A binder at this site has to cover greasy side chains that lie among charged ones, on a surface built mostly of strands. Burying nonpolar groups generally pays, but stripping water from a charge is costly unless a polar partner takes its place.

The target is an ATP-grasp domain-containing protein from Nitrosopumilus sp., possibly just one domain of it: MITGSEEVILGIKRDPSFGPVLMFGLGGIYVEIFKDISFGVAPLSYKEARKMIEKTSAYRILKGSRGRAPRDIDKIVDSLIRLGQLAIDYPQIQELDINPLFVLDEGQGSIIGDARMLLKN

The starting binder is a nanobody of 117 residues: QVQLVESGGGLVQAGGSLRLSCAASGISLGMSLVAWYRQDPGKQRALVARIFTESLIAYDDSVKGRFTISRDNAKNTVHLQMNSLKPEDTAVYYCNAIDMLTKEEYWGQGTQVTVSS

Co-folded model of the target and the binder:
């Protein structure tokens, strides 16, 4: 169990119309409660990946409040960009989910809790 | 239990308009990839329109400029506004949703659209 972290979901699904689509949202048991996820299409720029995070309710939790340090949002941005590039580089990847990703304090990175990948071919 | 229920089909004269609705229960369409497909008798279902976000929308070439897909997250519905209808638009129209969290795919029962000349 990883205390002092927040759980998020990162995902990829290849779409016939849009190509690799990325997903971001608050993870763990709360994803169904908030029902607030964002999408982006690879390749992602830094600004696009950051915007995906900032437009969700997860952002308010991740940036911290009331004496709590912010979580490592920059690591999430980097992970989204890298996952998008992975899907571009490997067309056989149809789906990939990281659920949960445990996001540590700012500068401390993240830990993959579970990952799933579906390949075609 | 996930259900997709289409409505708004019917008989219309060529050049007319119809608005299809897909109402969902047991699934959030705001967290889903949603599409409209249509099927002519004896043929496979063909994509008509697909929506992911308001800025990520795709249309089949035959309906571009005539049909508009939209989503109302507050009502958990997706719509297909069909303008300038032609007899070749006659088909059964199906709502399709893929839940992006679970990756499960769901289909509605379909609604008939008939365009008379």
């Amino acid at each position: 169990m990883i205390t002092g972290s927040e759980e998020v979901i990162l995902g990829i699904k290849r779409d016939p119309s849009f190509g690799p689509v990325l997903m971001f949202g608050l993870g763990g048991i709360y994803v169904e409660i908030f029902k607030d996820i964002s999408f982006g299409v690879a390749p992602l720029s830094y600004k696009e990946a950051r915007k995906m995070i900032e437009k969700t309710s997860a952002y308010r939790i991740l940036k911290g409040s009331r004496g709590r340090a912010p979580r490592d949002i920059d690591k999430i941005v980097d992970s989204l960009i890298r996952l998008g590039q992975l899907a571009i580089d490997y067309p056989q990847i149809q789906e990939l989910d990281i659920n949960p990703l445990f996001v540590l304090d700012e500068g401390q990175g993240s830990i993959i809790g579970d990952a799933r990948m579906l390949l075609k071919n | 239990q996930v259900q997709l229920v289409e409505s708004g089909g019917g008989l219309v004269q060529a050049g007319g308009s119809l608005r299809l609705s897909c109402a969902a229960s047991g699934i959030s369409l705001g967290m889903s990839l949603v599409a409209w497909y249509r099927q002519d008798p004896g043929k496979q279902r063909a994509l008509v329109a697909r929506i992911f976000t308001e800025s990520l929308i795709a249309y089949d070439d035959s309906v571009k400029g005539r049909f508009t897909i939209s989503r109302d997250n507050a009502k958990n519905t997706v719509h297909l506004q069909m303008n300038s209808l032609k007899p070749e638009d006659t088909a059964v129209y199906y709502c399709n949703a893929i839940d992006m969290l679970t990756k499960e795919e769901y289909w509605g029962q379909g609604t008939q659209v008939t365009v008379s000349s």

All structures and outcomes here are computed predictions, and none has been checked at the bench. Numbering runs sequentially along each chain and follows no antibody scheme. Every replacement is in the nanobody, in its binding loops CDR1, CDR2 and CDR3. Each variant is made from and compared with the reference, the best design so far.

What does L101V do to complex formation, given that L101 in CDR3 touches target V31? It is predicted to leave complex formation about the same, so the starting design stays as the reference. Valine still reaches V31, which suggests that this contact does not need leucine's extra length.

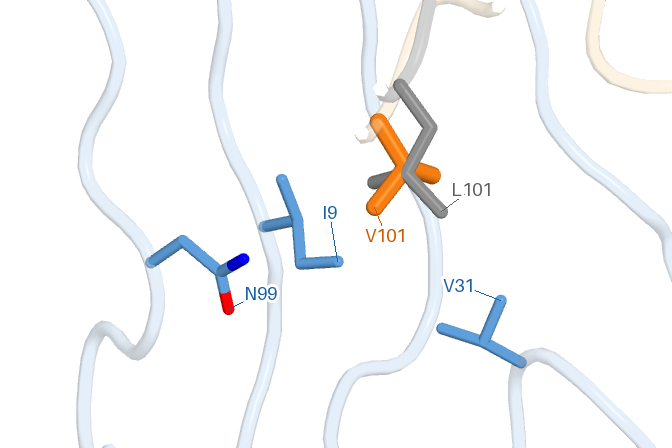
L101V near target I9, V31 and N99, with the old side chain gray, the new one orange and target residues blue. Each close-up shows one of several predicted models, with close polar atoms joined by dashes; a bond that most other predictions lack is treated as absent in the text.

In CDR1, L33 only grazes target D15, while F52 in CDR2 lies against target F18, V21 and F39. Would a variant with L33F and F52L bind less well than the reference? No, it is predicted to bind better, and it becomes the reference. F33 meets target V21 and F39, and L52 touches target D15, F18 and V21. Moving the ring to CDR1 may let both loops share the hydrophobic patch, though neither replacement is tested alone.

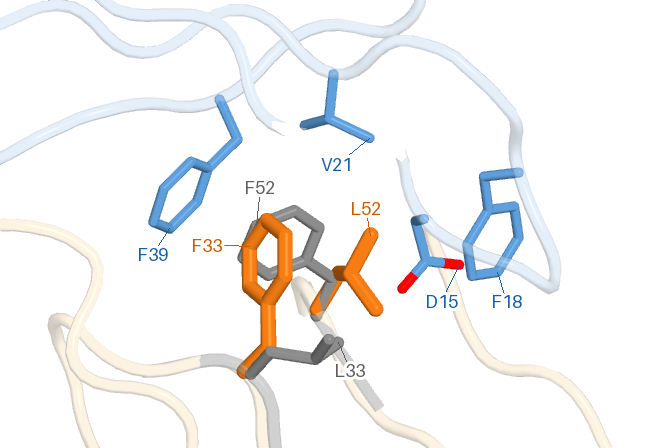
F52L and L33F with target D15, F18, V21 and F39.

I98 in CDR3 rests against target K13. With I98R, is binding tightened or loosened? Greatly loosened, by the look of the prediction, so isoleucine stays. The arginine forms a salt bridge with target E95 but sits close to the positive K13, which also loses contact with the binder's K103. In these surroundings, repulsion probably outweighs the new ion pair.

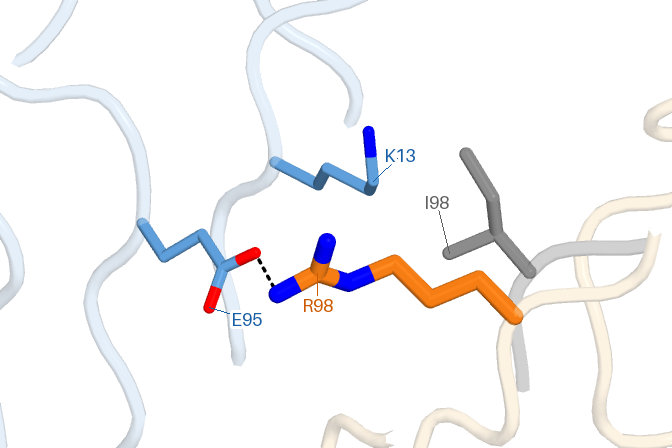
I98R with target K13 and E95.

M31 in CDR1 touches target K35 and I37, and L101 touches target V31. In CDR2, R50 forms a salt bridge with target D15 and a hydrogen bond with S17, and A58 meets target F18. How does complex formation respond to M31Y, R50N, A58Y and L101Y? It is predicted to be strongly disfavoured, and the reference stands. The variant cannot be placed reliably on the target, so no contacts explain the result. Losing the charge of R50 is one possible cause.

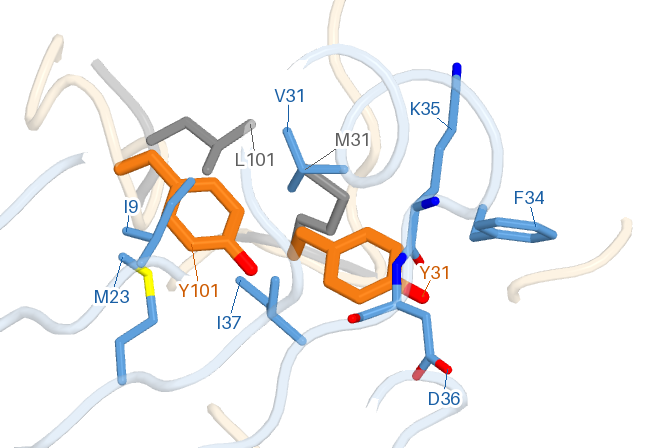
M31Y and L101Y, laid onto the earlier design's pose, near target I9, M23, V31, K35 and I37.

T53 in CDR2 sits against target F39. Would the T53F variant bind less well? Yes, far less well in the model, and threonine is retained. Phenylalanine touches the same residue and gains no other partner. The contacts do not explain the drop, although the ring may be too bulky here.

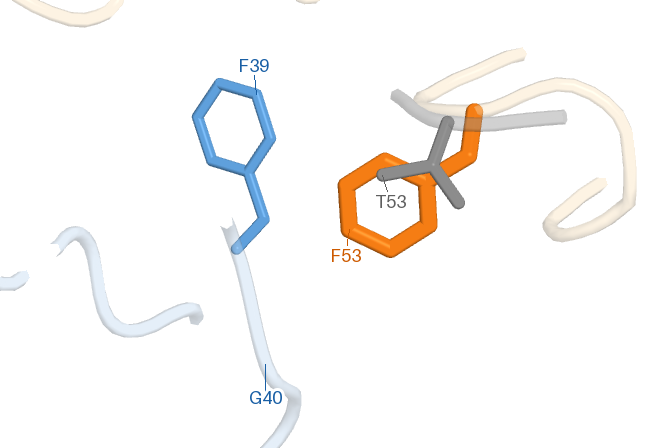
T53F beside target F39 and G40.

L52 contacts target D15, F18 and V21, while K103 in CDR3 lies along target K13 and E95 and pairs with D97. Do L52Y and K103H tighten or loosen binding? They are predicted to loosen it sharply, and both are dropped. Y52 hydrogen bonds to target D15, and H103 to target E95, D97 and R116. However, the D97 salt bridge disappears, along with the bond from R50 to target S17 and the contact of F33 with target V21. The new bonds apparently fail to repay what is disturbed.

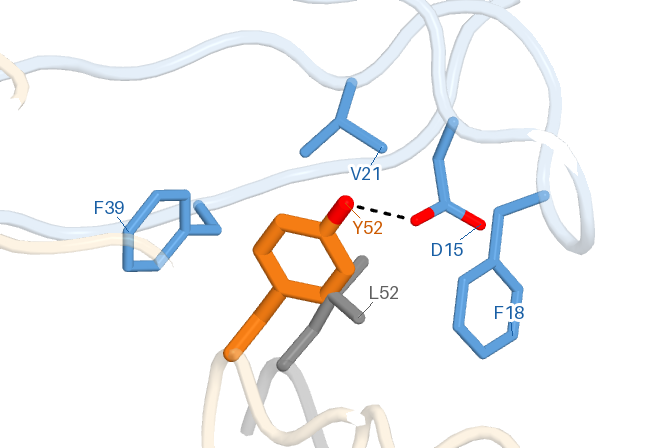
L52Y among target D15, F18, V21 and F39.

What do you expect of complex formation with M31I, M100F, L101Y and K103S? In the reference, M31 touches target K35 and I37, M100 in CDR3 touches target K13 and F39, L101 meets target V31, and K103 pairs with target D97. Complex formation is predicted to be favoured, and all four are carried forward.

I31 keeps the contact with target I37. F100 spreads over target K13, V21, M23 and F39, with a backbone hydrogen bond to K13. Y101 reaches target I9 and M23 and hydrogen bonds to N99, while S103 hydrogen bonds to target K13 and E95. Broader nonpolar cover with a small polar neighbour plausibly helps, but the credit belongs to the set.

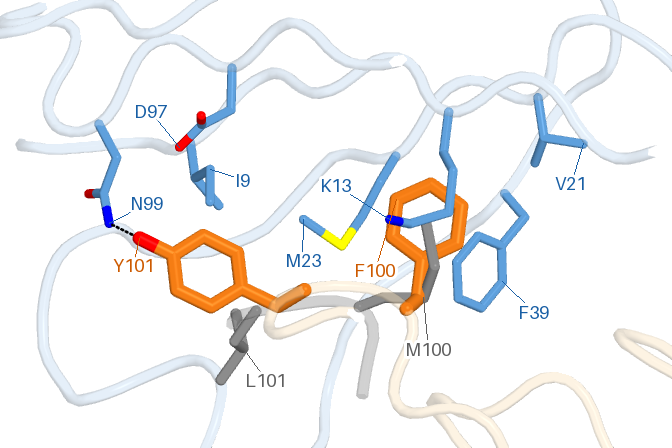
M100F and L101Y with target I9, K13, V21, M23, F39 and N99.

G30 in CDR1 hardly reaches target F39, and L56 in CDR2 touches target F18 and V41. Would G30R with L56I bind less well? No, the computed binding is better, and this is the new reference. R30 hydrogen bonds to the backbone of target K35, and I56 adds target F39 and G40 to leucine's partners. Either gain could offset the loss of the bond between Y101 and target N99.

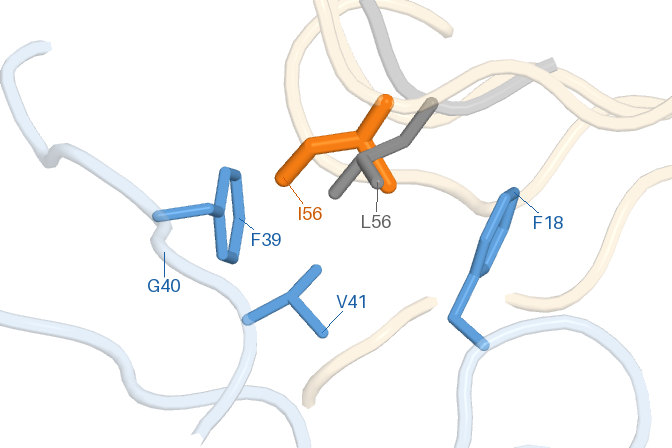
L56I with target F18, F39, G40 and V41.

In this reference, I98 has no consistent partner on the target. With I98R, is binding tightened or loosened? Tightened, according to the prediction, and R98 is kept. It now forms a salt bridge with target D15, where earlier it lay beside K13 and E95. The intervening changes, perhaps those in CDR3, seem to let the same side chain find an acid without crowding a like charge.

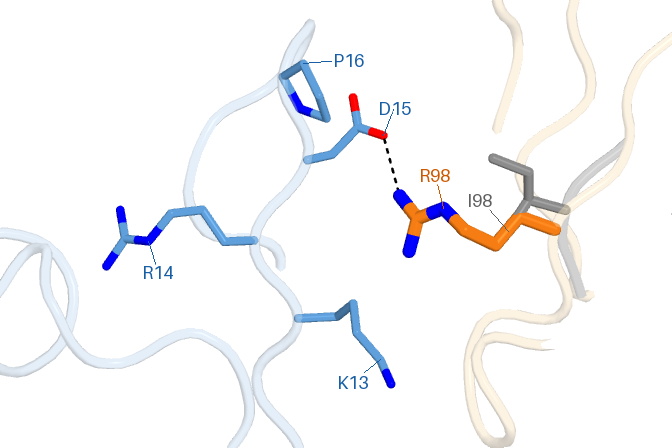
I98R near target K13, R14, D15 and P16.

R50 pairs with target D15, hydrogen bonds to S17 and leans on F18, while F100 covers target K13, V21, M23 and F39. What happens to complex formation with R50H and F100M? It is predicted to be heavily disfavoured, so neither is adopted. H50 keeps target S17 and F18 but loses the salt bridge, and both M100 and Y101 are out of contact with target M23. The shorter, mostly neutral histidine and the missing ring could each contribute.

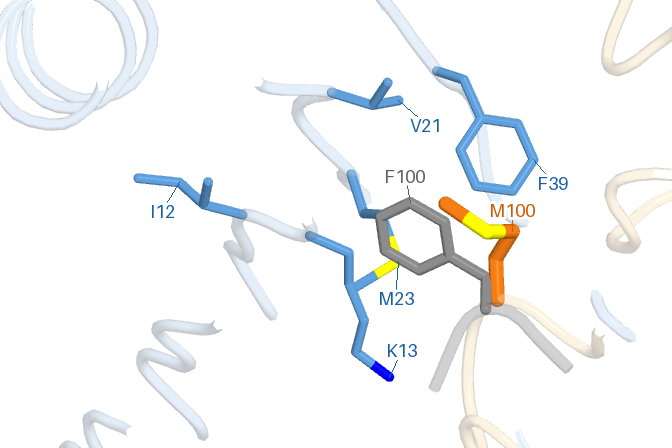
F100M with target I12, K13, V21, M23 and F39.

I31 now touches target F34 and I37, and I56 touches target F18, F39 and V41. Would restoring the starting residues, with I31M and I56L, give poorer binding? Yes, modelled binding is weaker, and both isoleucines stay. M31 loses target F34, and L56 loses target F39. Branching near the backbone may suit this surface, though the two effects are not separated.

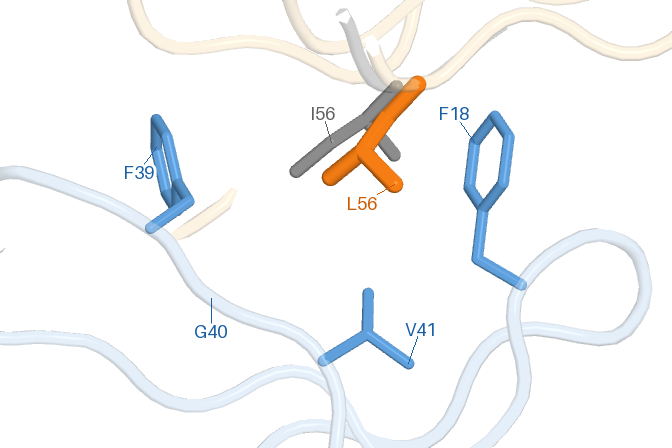
I56L with target F18, F39, G40 and V41.

I31 contacts target F34 and I37, A58 meets target F18, R98 pairs with target D15, and F100 covers the patch around target V21. With I31E, A58M, R98F and F100Y, is binding tighter or looser? Much looser, as computed, and the reference holds. E31 touches only target K35, M58 adds target S17, F98 gives up the salt bridge, and Y100 loses target V21. Forfeiting both an ion pair and nonpolar contacts is a likely explanation.

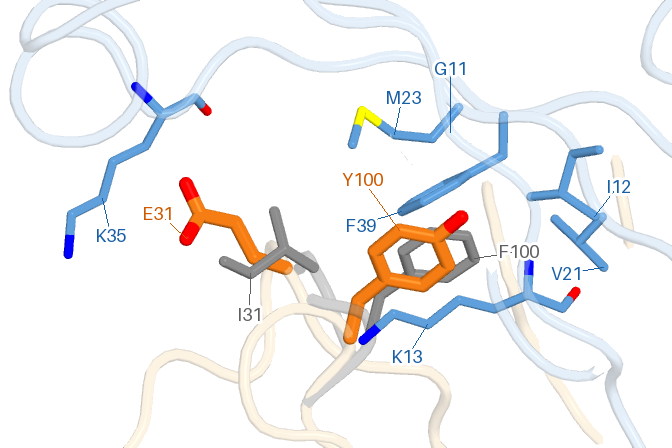
F100Y and I31E with target K13, V21, M23, K35 and F39.

How does complex formation fare with L52I, I57V, Y101F and S103G? L52 now rests on target F39, and I57 in CDR2 just brushes target F18. Y101 touches target I9, M23 and F34, with a backbone hydrogen bond to K13, and S103 bonds to target K13 and E95. The complex is predicted to be far less favoured, and the variant is set aside.

I52 adds target F18 and V21, and V57 remains marginal. F101 keeps target M23 but shifts toward V31 and I37, while glycine loses both of serine's hydrogen bonds. Removing two hydroxyl groups may leave CDR3 poorly anchored.

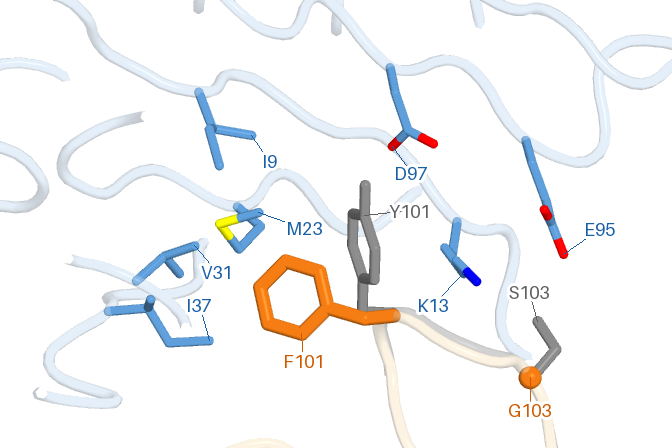
Y101F and S103G with target I9, K13, M23, V31, I37 and E95.

R30 hydrogen bonds to the backbone of target F34 and K35. I31 touches target F34 and I37, L52 target F39, and A58 target F18. Would a variant with R30K, I31V, L52M and A58G bind less well? Yes, it is expected to, and none is kept. K30 bonds only to target K35, V31 moves to target K35 and F39, M52 stays on F39, and G58 scarcely reaches F18. Lysine may be unable to span two backbone carbonyls as arginine can, though that is only one of several losses.

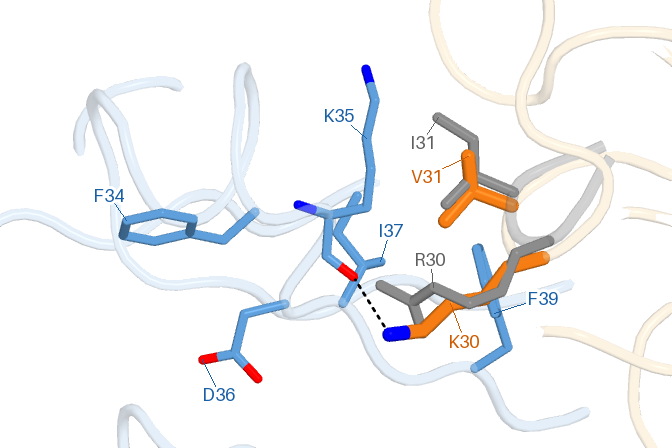
R30K and I31V with target F34, K35, I37 and F39.

R50 engages target D15, S17 and F18. Does R50I alone tighten or loosen binding? It loosens predicted binding greatly, so arginine remains. Isoleucine still touches S17 and F18 but makes neither the salt bridge nor the hydrogen bond, and F33 loses target V21. This single replacement suggests that arginine's polar interactions matter and that nonpolar contact cannot stand in for them.

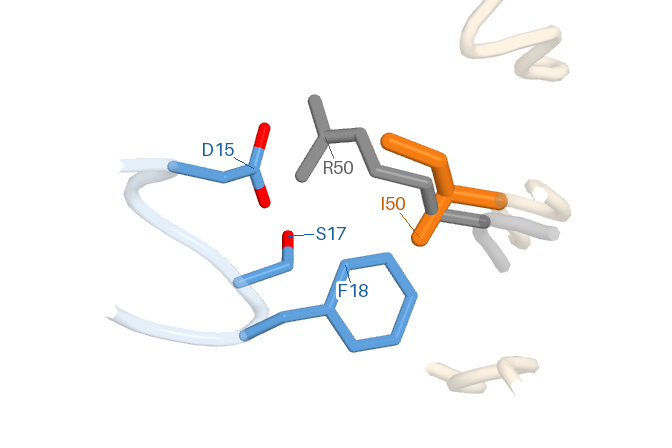
R50I with target D15, S17 and F18.

L52 lies against target F39, and Y101 against target I9, M23 and F34. What is the effect of L52Q and Y101V on complex formation? It is predicted to be strongly disfavoured, leaving the reference unchanged. Q52 puts a polar amide against target F18 and F39, while V101 keeps only the backbone bond to target K13. Valine earlier matched leucine here, but it seems too small to do tyrosine's work, and the glutamine may add its own cost.

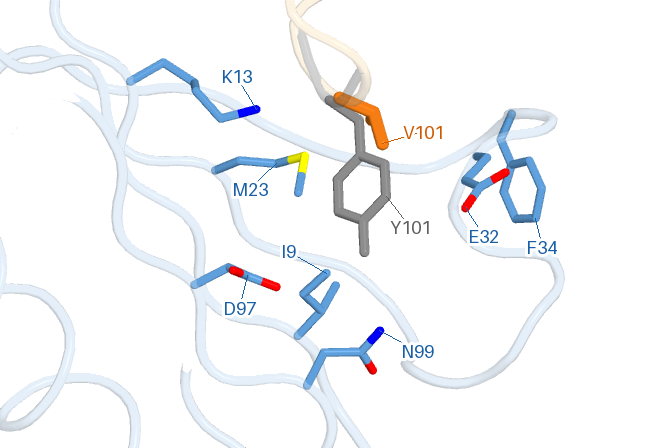
Y101V with target I9, K13, M23 and F34.

R30 holds the target backbone at F34 and K35, and F33 touches target D15, F18 and V21. R50 pairs with target D15, and Y101 covers target I9, M23 and F34. Would R30V, F33N, R50T and Y101F together bind less well? Yes, far less well by prediction, and all are discarded. The nanobody adopts a different pose, with V30 at target K13, N33 and T50 at target F34, and F101 at target F18. Removing several anchors at once probably leaves too little to hold the earlier orientation.

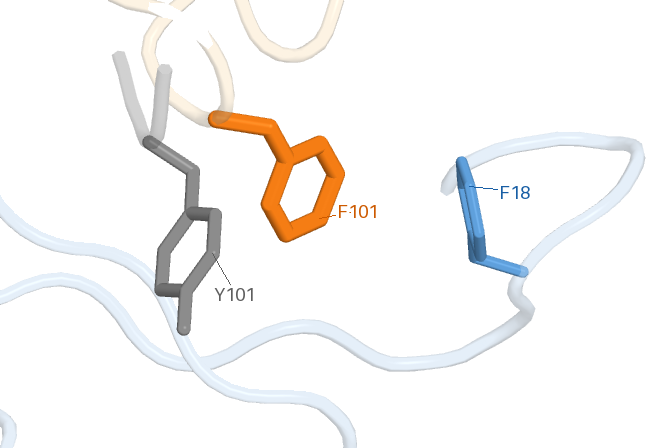
Y101F near target F18, with the old binder laid onto the new pose.

I31 sits against target F34 and I37. With I31K, is binding tightened or loosened? Seemingly neither, in the model, so isoleucine stays. Lysine loses F34 but keeps I37, perhaps using its hydrocarbon stem while its charge stays in water.

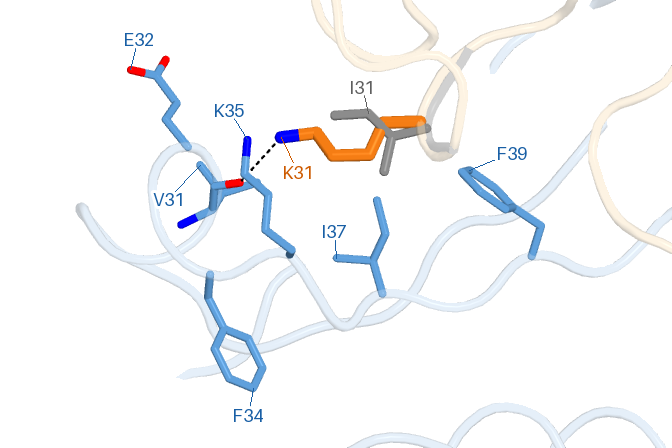
I31K near target F34, K35, I37 and F39.

R98 forms a salt bridge with target D15. What would you predict for complex formation with R98G? It is computed to be disfavoured, and arginine is retained. Glycine makes no lasting contact, R50 loses its bond to target S17, and Y101 loses target I9. R98 may therefore steady the wider interface as well as supply a charge.

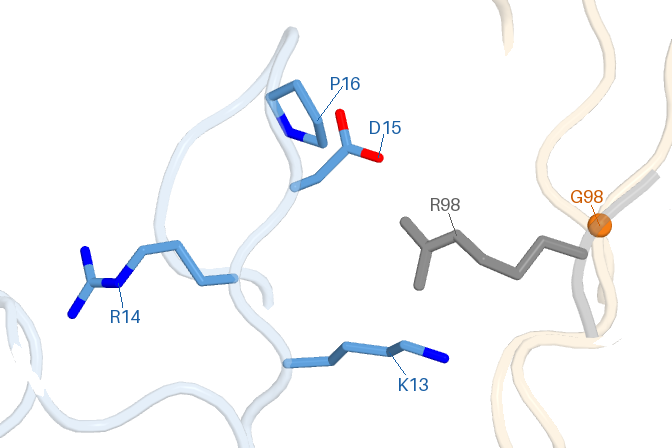
R98G near target K13, R14, D15 and P16.

The best design overall carries G30R, M31I, L33F, F52L, L56I, I98R, M100F, L101Y and K103S. It is predicted to bind far better than the start, and its interface is modelled with confidence.

Its sequence is: QVQLVESGGGLVQAGGSLRLSCAASGISLRISFVAWYRQDPGKQRALVARILTESIIAYDDSVKGRFTISRDNAKNTVHLQMNSLKPEDTAVYYCNARDFYTSEEYWGQGTQVTVSS

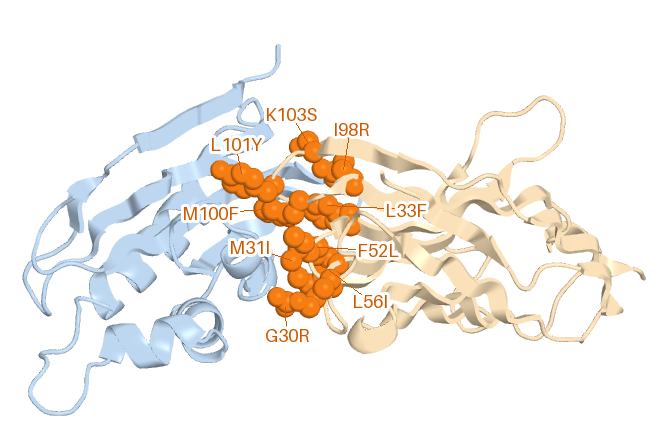
The final complex, with the target pale blue, the binder pale orange and side chains that differ from the start as orange spheres.

The predictions favour a binder that meets target D15 with arginines at positions 50 and 98. Single replacements support both, and every variant lacking R50 fares far worse. R98 depends on its surroundings, helping when it reaches D15 and hurting when it lies beside target K13.

They also favour broad cover of the target's hydrophobic side chains, although this evidence comes mostly from combined replacements. The binder's aromatic F33, aliphatic L52 and I56, and small T53 and A58 share the patch formed by target F18, V21, F39 and V41. The rings of F100 and Y101 extend that cover to target I9, M23 and F34. Hydrogen bonds complete the interface, from R30 to the target backbone and from the small S103 to target K13 and E95. Position 31 is more forgiving, accepting lysine about as well as isoleucine.

The predictions argue against a bulky ring at binder position 53 and against removing either arginine that pairs with target D15. Less certainly, they disfavour polar side chains at binder position 52 and the loss of the rings at 100 and 101. A new salt bridge or hydrogen bond appears to be a poor bargain here if it crowds a like charge or displaces contacts already in place.